# Mutating a minibinder against a Solibacillus sigma factor

Target, from a Solibacillus sigma factor: MQGIDERIGEFEYLILRVIAKYKLFQDKENYMQIGRLAIWKAAKEFDETKGNFEMYAYMLIKFAILREFNGNLKVTEHETATEDNKLSYLCDTASDQLPFTMERPDWYYHLFPDHQHLIELLYYEGYSIRDAAKLEGISYEVMKKRRSKMLKNVRTMIQKKDGQAPIL

Starting binder, 85 residues: SSAEEELKRAIKIFKKVLKQFIRLLKRFIRAQKEMKKIDDSDDDDDDDDKDELEVVLVILIHALSYLGKVLIIIIKIIIKLIKKL

The two are predicted to dock like this:
């Protein structure tokens, strides 16, 4: 009947990890709700052949929370600036459309979620391989193998875009 | 006041991304120096190190572009505040 509700409760600790990492304690309950929705979406969309629901859910929680954080910045800017200046039309319009969330390289969006998650941990959050392994509850050697596999996948995608159509 | 709040948030984001950028840049420079020392052996671990340097470089370029965009937003907010004076 309600296996998804049990799954949301089982993985709520991932939301707390994201909140703690980004120090989002002031608006904690809002981010908890967003995280619960992300777990629900992960449970509906998860491909069991990928094997690691925890990593998939963590990535979806992180992106959903960061999107809400960026959206809050846009709303605050819009609410306060728009009414007074005749020249603000150009400046405010450009400012409203500029994202505060850092753009990722184009090849990033073509990666499987577990490789995206690893890129986030190692290169955007700056975790060492050892600290990333501790966070994921796996050995250092398993994490090194995941990094190696991820790097080969990324290299292949970069070379395919540079090389264009494959040779017959 | 609310423009001041937007400025504080934009500066906070800029500082955060700049800190991440500098940390990753230092890591890139260190890894590049270490690869010159290891280049004599040339094995599979060396290939991973070369692939990682390429990935990190692309990420650094995108982070730098983003820092420029945030800086432009900060300048626009400062101009708004000056016009209120």
């Amino acid at each position: 009947m309600q296996g998804i509700d049990e799954r949301i409760g089982e993985f709520e600790y991932l939301i707390l990890r994201v909140i703690a990492k980004y120090k989002l304690f002031q608006d904690k309950e809002n981010y908890m709700q967003i995280g619960r929705l992300a777990i629900w979406k992960a449970a509906k969309e998860f491909d069991e052949t990928k094997g690691n629901f925890e990593m998939y859910a963590y990535m979806l929680i992180k992106f959903a929370i960061l999107r809400e954080f960026n959206g809050n910045l846009k709303v605050t800017e819009h609410e306060t600036a728009t009414e007074d200046n005749k020249l603000s039309y150009l400046c405010d319009t450009a400012s409203d459309q500029l994202p505060f969330t850092m753009e990722r390289p184009d090849w990033y969006y073509h990666l499987f979620p577990d490789h995206q998650h690893l890129i986030e941990l190692l290169y955007y959050e700056g975790y060492s391989i050892r600290d990333a392994a501790k966070l994921e509850g796996i050995s250092y050697e398993v994490m090194k193998k995941r990094r190696s596999k991820m790097l080969k996948n990324v290299r292949t995608m970069i070379q395919k875009k540079d090389g264009q159509a494959p040779i017959l | 006041s609310s423009a001041e709040e937007e400025l504080k948030r934009a500066i906070k984001i800029f500082k955060k991304v700049l800190k991440q950028f500098i940390r990753l840049l230092k890591r890139f420079i260190r890894a590049q120096k270490e690869m010159k020392k290891i280049d004599d052996s040339d094995d599979d671990d060396d290939d991973d190190d070369k692939d990682e340097l390429e990935v990190v470089l692309v990420i650094l370029i995108h982070a730098l572009s983003y820092l420029g965009k945030v800086l432009i937003i900060i300048i626009k907010i400062i101009i708004k505040l000056i016009k209120k004076l």

The binder's two helices lay across a largely hydrophobic site formed by target Met102, Pro105, Trp107, Tyr123, Tyr124, Leu151 and Val154. Alongside it, target Arg147 and Arg155 paired with acidic residues of binder helix 2. None of these binders was made or assayed; all structures and outcomes were computed.

Each variant was built on and compared with the baseline, the best design up to that point.

## 1. I13Y+Q20Y+E52D

In binder helix 1, Ile13 had no stable contact and Gln20 hydrogen-bonded to the backbone of target Tyr124. In helix 2, Glu52 engaged target Tyr123, Arg147 and Leu151. The variant was predicted to be a weaker binder than the baseline and was dropped.

In a shifted pose, the new tyrosines reached target Phe100, Met102, Tyr123 and Tyr124. The shorter Asp52 kept its polar bonds but lost target Leu151, and binder Leu24 and Val55 also lost packing. The new aromatic contacts may have come at the expense of existing ones.

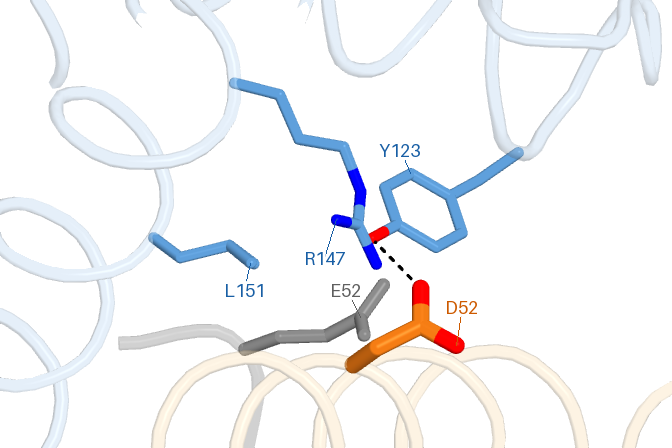
E52D, with the old side chain gray, the new one orange, and target Tyr123, Arg147 and Leu151 blue. Only one of the repeated predictions is pictured each time, with dashes for its possible hydrogen bonds; only those that persist from model to model count as bonds in the text.

## 2. D51N+I59L+K76I

In binder helix 2, Asp51 formed a salt bridge with target Arg155, Ile59 lay against target Tyr123 and Tyr124, and Lys76 had no lasting partner. The predicted binding outlook was positive, and this variant became the baseline.

Asn51 hydrogen-bonded to target Arg155 and touched Leu151. Leu59 met target Pro105, Trp107 and Tyr123, while Ile76 stayed out of contact. Leucine branches farther from the backbone than isoleucine and may fit this patch better, although its contribution was not isolated.

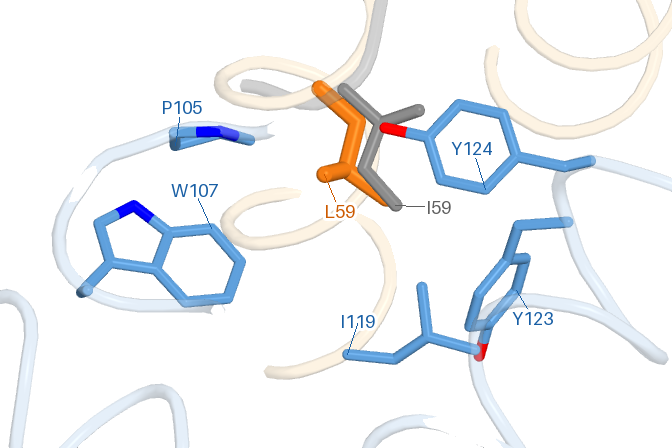
I59L among target Pro105, Trp107, Ile119, Tyr123 and Tyr124.

## 3. A63Q

Binder Ala63, in helix 2, rested against target Met102. The sequence containing A63Q was predicted to bind far more loosely and was discarded.

Gln63 met target Tyr124 instead, and the binder moved. Helix 1 gained contacts with target Leu87, Cys91 and Ala94 but lost others with Leu98, Met102 and Tyr124. A space suited to a methyl group probably could not accept a long polar side chain.

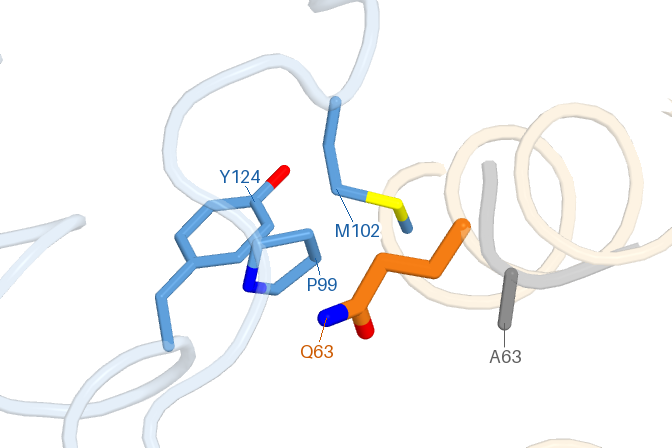
A63Q near target Pro99, Met102 and Tyr124, with the old binder superimposed on the new pose.

## 4. V55W

Binder Val55, in helix 2, contacted target Leu151 and Val154. According to the prediction, V55W bound far worse than the baseline, so valine stayed.

Trp55 kept both partners and added target Trp107, Ile119, Tyr123 and Met150, but binder Leu59 lost target Tyr123. The bulky indole may have crowded its neighbours: touching more residues need not mean fitting better.

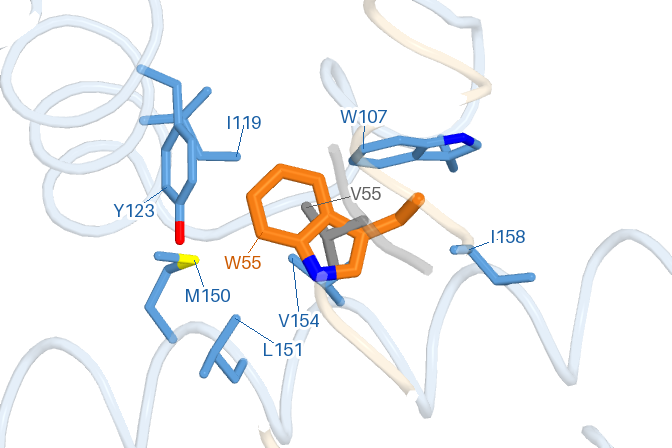
V55W among target Trp107, Tyr123, Met150, Leu151 and Val154.

## 5. V55I

This mutation added one carbon to the same valine, beside target Leu151 and Val154. V55I was predicted to be about as effective a binder as the baseline and was not adopted.

Ile55 touched the same residues. The position appeared to tolerate slight aliphatic growth without rewarding it.

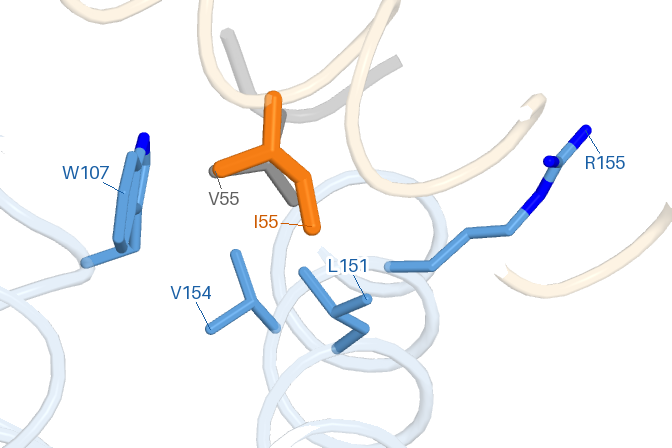
V55I beside target Trp107, Leu151, Val154 and Arg155.

## 6. K69R

Binder Lys69, in helix 2, only grazed target Glu103 in the baseline. The computed binding outlook for K69R was neutral, and lysine remained.

Arg69 was just as marginal, and binder Ile13 lost target Leu98. Exchanging one positive group for another probably mattered little at so tenuous a contact.

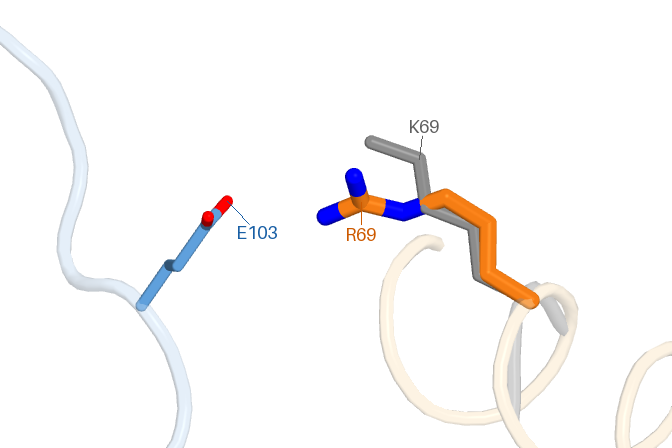
K69R near target Glu103, with the old binder superimposed on the new pose.

## 7. K12R+L24Q+E52V

Binder Lys12 touched target Phe100, and binder Leu24 covered target Tyr123 and Tyr124. Binder Glu52 hydrogen-bonded to target Tyr123, paired with Arg147 and touched Leu151. The mutated sequence was predicted to bind far more loosely and was rejected.

The binder could not be placed reliably, so no new contacts could be assigned. Glutamine would make a hydrophobic contact polar, and valine cannot form glutamate's polar bonds. Either could have contributed, and K12R could not be excluded.

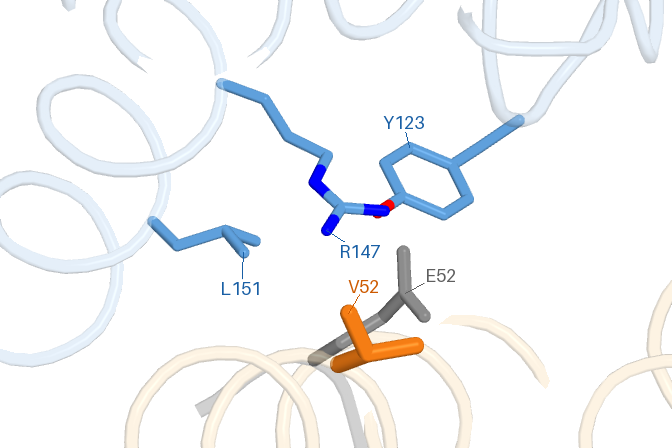
E52V with target Tyr123, Arg147 and Leu151.

## 8. K83M

Lys83, near the binder's C-terminus, made no persistent target contact. In the prediction, K83M bound much like the baseline, and it was not kept.

Met83 found no partner either, suggesting that this position lay too far from the target to matter.

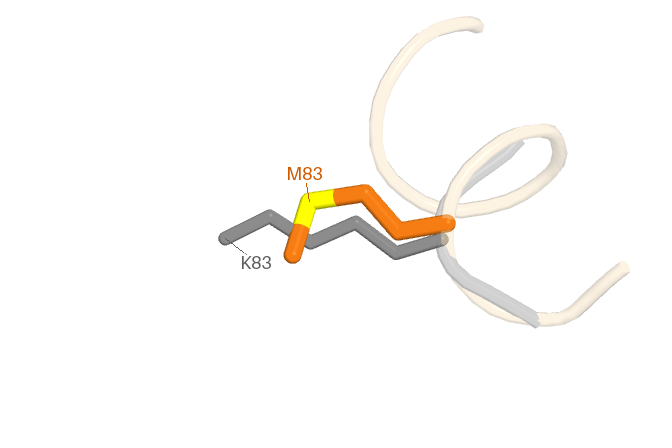
K83M, with the old binder superimposed on the new pose and no target residue near enough to draw.

## 9. E6L

Glu6, near the start of binder helix 1, had no stable target contact. E6L was predicted to be a stronger binder and became the baseline.

Leu6 settled against target Ser88 and Cys91 as the pose shifted. Binder Ile77 and Lys80 reached target Leu87, and binder Lys16 paired with target Glu103, while binder Val17 and Ile73 lost contacts. A nonpolar side chain probably suited this face of the target helix better than a carboxylate, extending the interface.

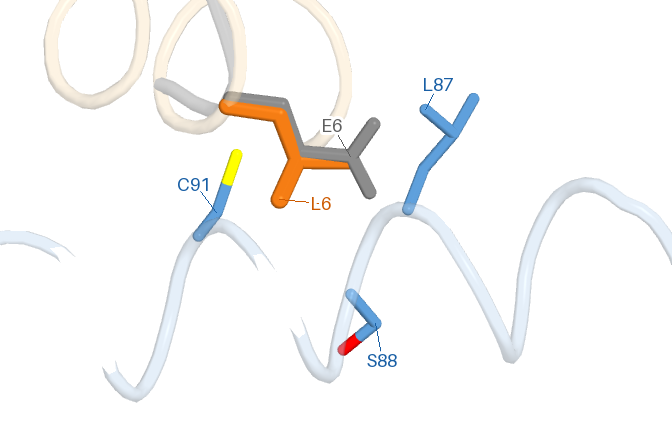
E6L beside target Leu87, Ser88 and Cys91, with the old binder superimposed on the new pose.

## 10. V17Q

Binder Val17, in helix 1, now lacked a steady partner. The predicted binding outlook for V17Q was neutral, leaving the baseline unchanged.

Gln17 hydrogen-bonded to target Glu103. Binder Ile73 gained packing, while Leu6 and Ile77 lost some. The new bond may have done little more than replace bonds to water.

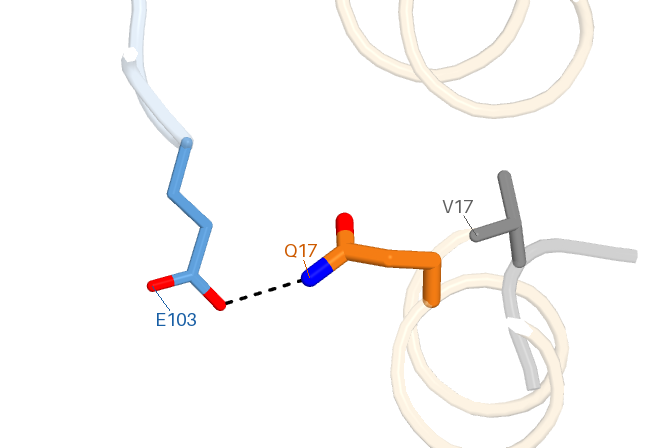
V17Q beside target Glu103.

## 11. S2E+E52D+Y66Q

Binder Ser2 had no regular contact, Glu52 engaged target Tyr123, Arg147 and Leu151, and Tyr66 in binder helix 2 lay across target Leu98, Met102 and Glu103. This sequence was predicted to bind with roughly unchanged tightness and was not retained.

Glu2 remained free, and Asp52 again kept its polar bonds without reaching target Leu151. In a shifted pose, Gln66 hydrogen-bonded to the backbone of target Phe100 and Thr101. The tolerance of Asp52 here hinted that the tyrosines hurt variant 1, although the baselines differed.

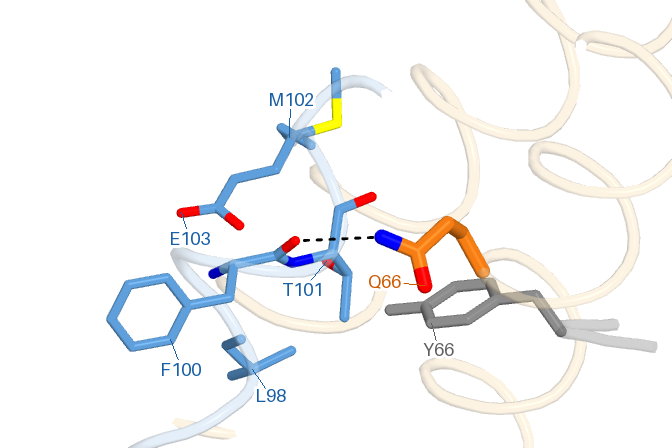
Y66Q among target Leu98, Phe100, Thr101, Met102 and Glu103.

## 12. L60M

Leu60, in binder helix 2, had no sustained contact with the target. According to the prediction, L60M bound about as well as the baseline, which was kept.

Met60 also stayed off the target. Binder Ile73 gained target Leu98 while contacts with target Leu87 and Ser88 lapsed, apparently an even trade.

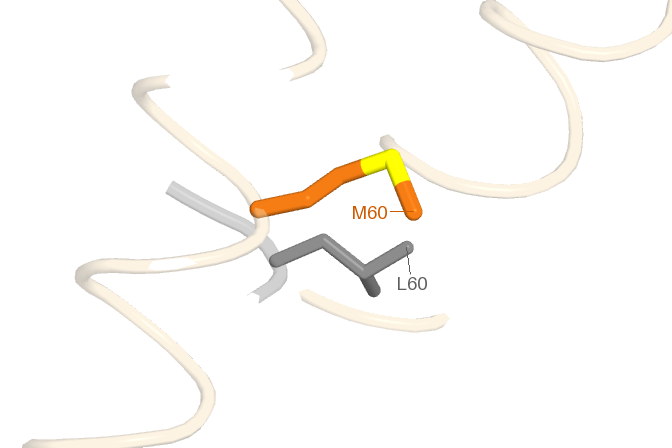
L60M, with no target residue near enough to draw.

## 13. Y66Q

Binder Tyr66, lying over target Leu98, Met102 and Glu103, was now mutated alone. Y66Q was predicted to be a comparably effective binder, and tyrosine stayed.

As in variant 11, the pose shifted, and Gln66 bonded to the backbone of target Phe100 and Thr101. Binder Ala10 and Ile13 picked up target Leu98 and Met102, respectively, perhaps compensating for the missing ring. The matching outcomes suggested that S2E+E52D had little net effect.

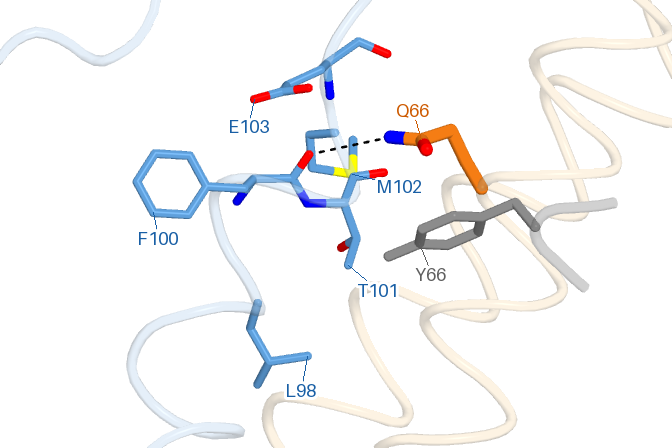
Y66Q with target Leu98, Phe100, Thr101, Met102 and Glu103.

## 14. S2E+A3N+K80L

Binder Ser2 and Ala3 had no stable contacts. Lys80, late in helix 2, touched target Leu87 and formed a salt bridge with Glu83. The predicted binding outlook was negative, and the variant was dropped.

Glu2 and Asn3 found no partners, while Leu80 met target Leu87 and Cys91 in an altered pose. Losing the salt bridge was a plausible cost, but K80L was never examined alone.

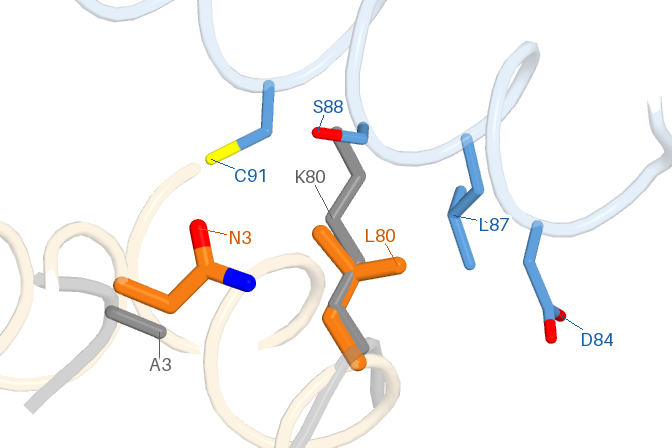
K80L and A3N with target Asp84, Leu87, Ser88 and Cys91, the old binder superimposed on the new pose.

## 15. I13R+L24V+I77L

Binder Ile13 touched target Ala94, binder Leu24 covered target Tyr123 and Tyr124, and binder Ile77 met target Leu87 and Cys91. The sequence with these mutations was predicted to bind more loosely and was set aside.

The pose changed, with Arg13 hydrogen-bonding to the backbone of target Pro99 and Phe100. Val24 kept both tyrosines, but Leu77 lost contact. The new bonds may not have repaid the packing surrendered along the target helix.

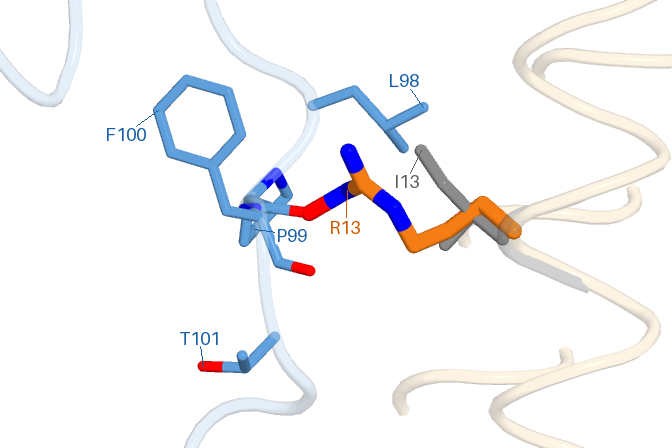
I13R near target Leu98, Pro99, Phe100 and Thr101, with the old binder superimposed on the new pose.

## 16. R23M

Binder Arg23, in helix 1, hydrogen-bonded to the backbone of target Tyr124 and lay against Glu125. In the prediction, R23M bound far worse than the baseline, so arginine stayed.

Met23 touched target Glu125 and Gly126 without that bond. The binder shifted, and its Leu24 lost target Tyr124. Arginine's hydrogen bond, perhaps aided by its charge near a glutamate, probably held helix 1 in place.

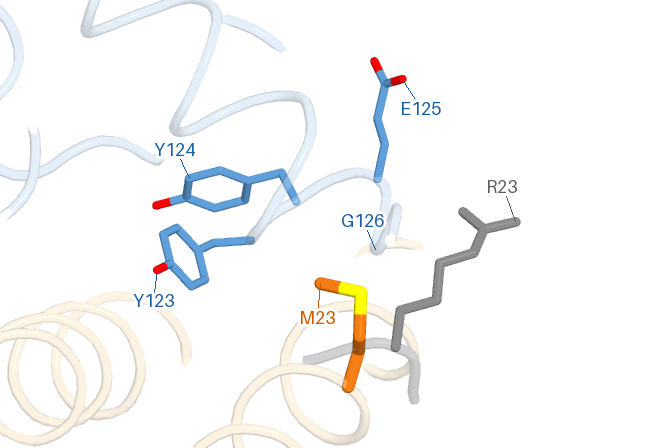
R23M beside target Tyr123, Tyr124, Glu125 and Gly126.

## 17. I13W+R27W+E52Q

Binder Ile13 touched target Ala94. Binder Arg27 bonded to the backbone of target Leu122 and lay on Tyr123, close to the like-charged Arg147, with which binder Glu52 formed a salt bridge. The variant was predicted to be a weaker binder and was not adopted.

In a shifted pose, Trp13 merely brushed target Glu103. Trp27 kept target Tyr123 but lost the backbone bond, and Gln52 replaced the salt bridge with a hydrogen bond. These losses may have outweighed any relief of charge repulsion.

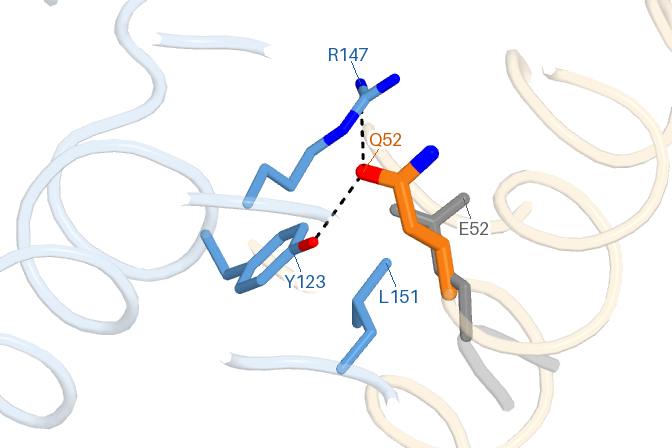
E52Q beside target Tyr123, Arg147 and Leu151.

## The resulting design

The best design carried E6L+D51N+I59L+K76I, from variants 2 and 9, and was predicted to bind far better than the start, with a confidently modelled interface.

Final binder: SSAEELLKRAIKIFKKVLKQFIRLLKRFIRAQKEMKKIDDSDDDDDDDDKNELEVVLVLLIHALSYLGKVLIIIIIIIIKLIKKL

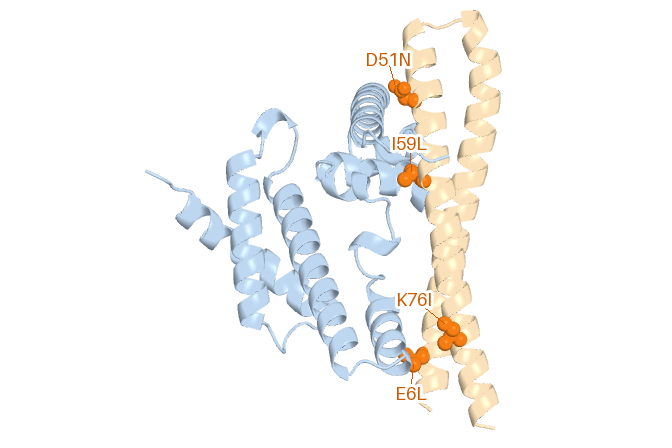
The final complex, with the target pale blue, the binder pale orange and the mutated side chains as orange spheres.

## What this target wants from a binder

The predictions favored medium-sized aliphatic residues at binder positions 24, 55, 56, 58 and 59, covering the hydrophobic surface around target Trp107, Tyr123, Tyr124 and Leu151. Leucine at position 6 extended the interface to target Ser88 and Cys91, with binder Ile77 and Lys80 on the same target helix. Asn51, Leu59 and Ile76 were favored as a set.

Around the hydrophobic centre, the predictions favored keeping polar anchors, most clearly binder Arg23 at the backbone of target Tyr124. Evidence for an acid at binder position 52, arginine at 27 and lysine at 80 came only from combined mutations. Position 66 accepted tyrosine or glutamine, and the single mutations at 17, 60, 69 and 83 made little difference.

The clearest predicted liabilities were tryptophan at binder position 55, glutamine in place of the small Ala63, and methionine in place of Arg23. Making Leu24 polar while removing the acid at 52 was also strongly disfavored, in a variant that carried K12R as well.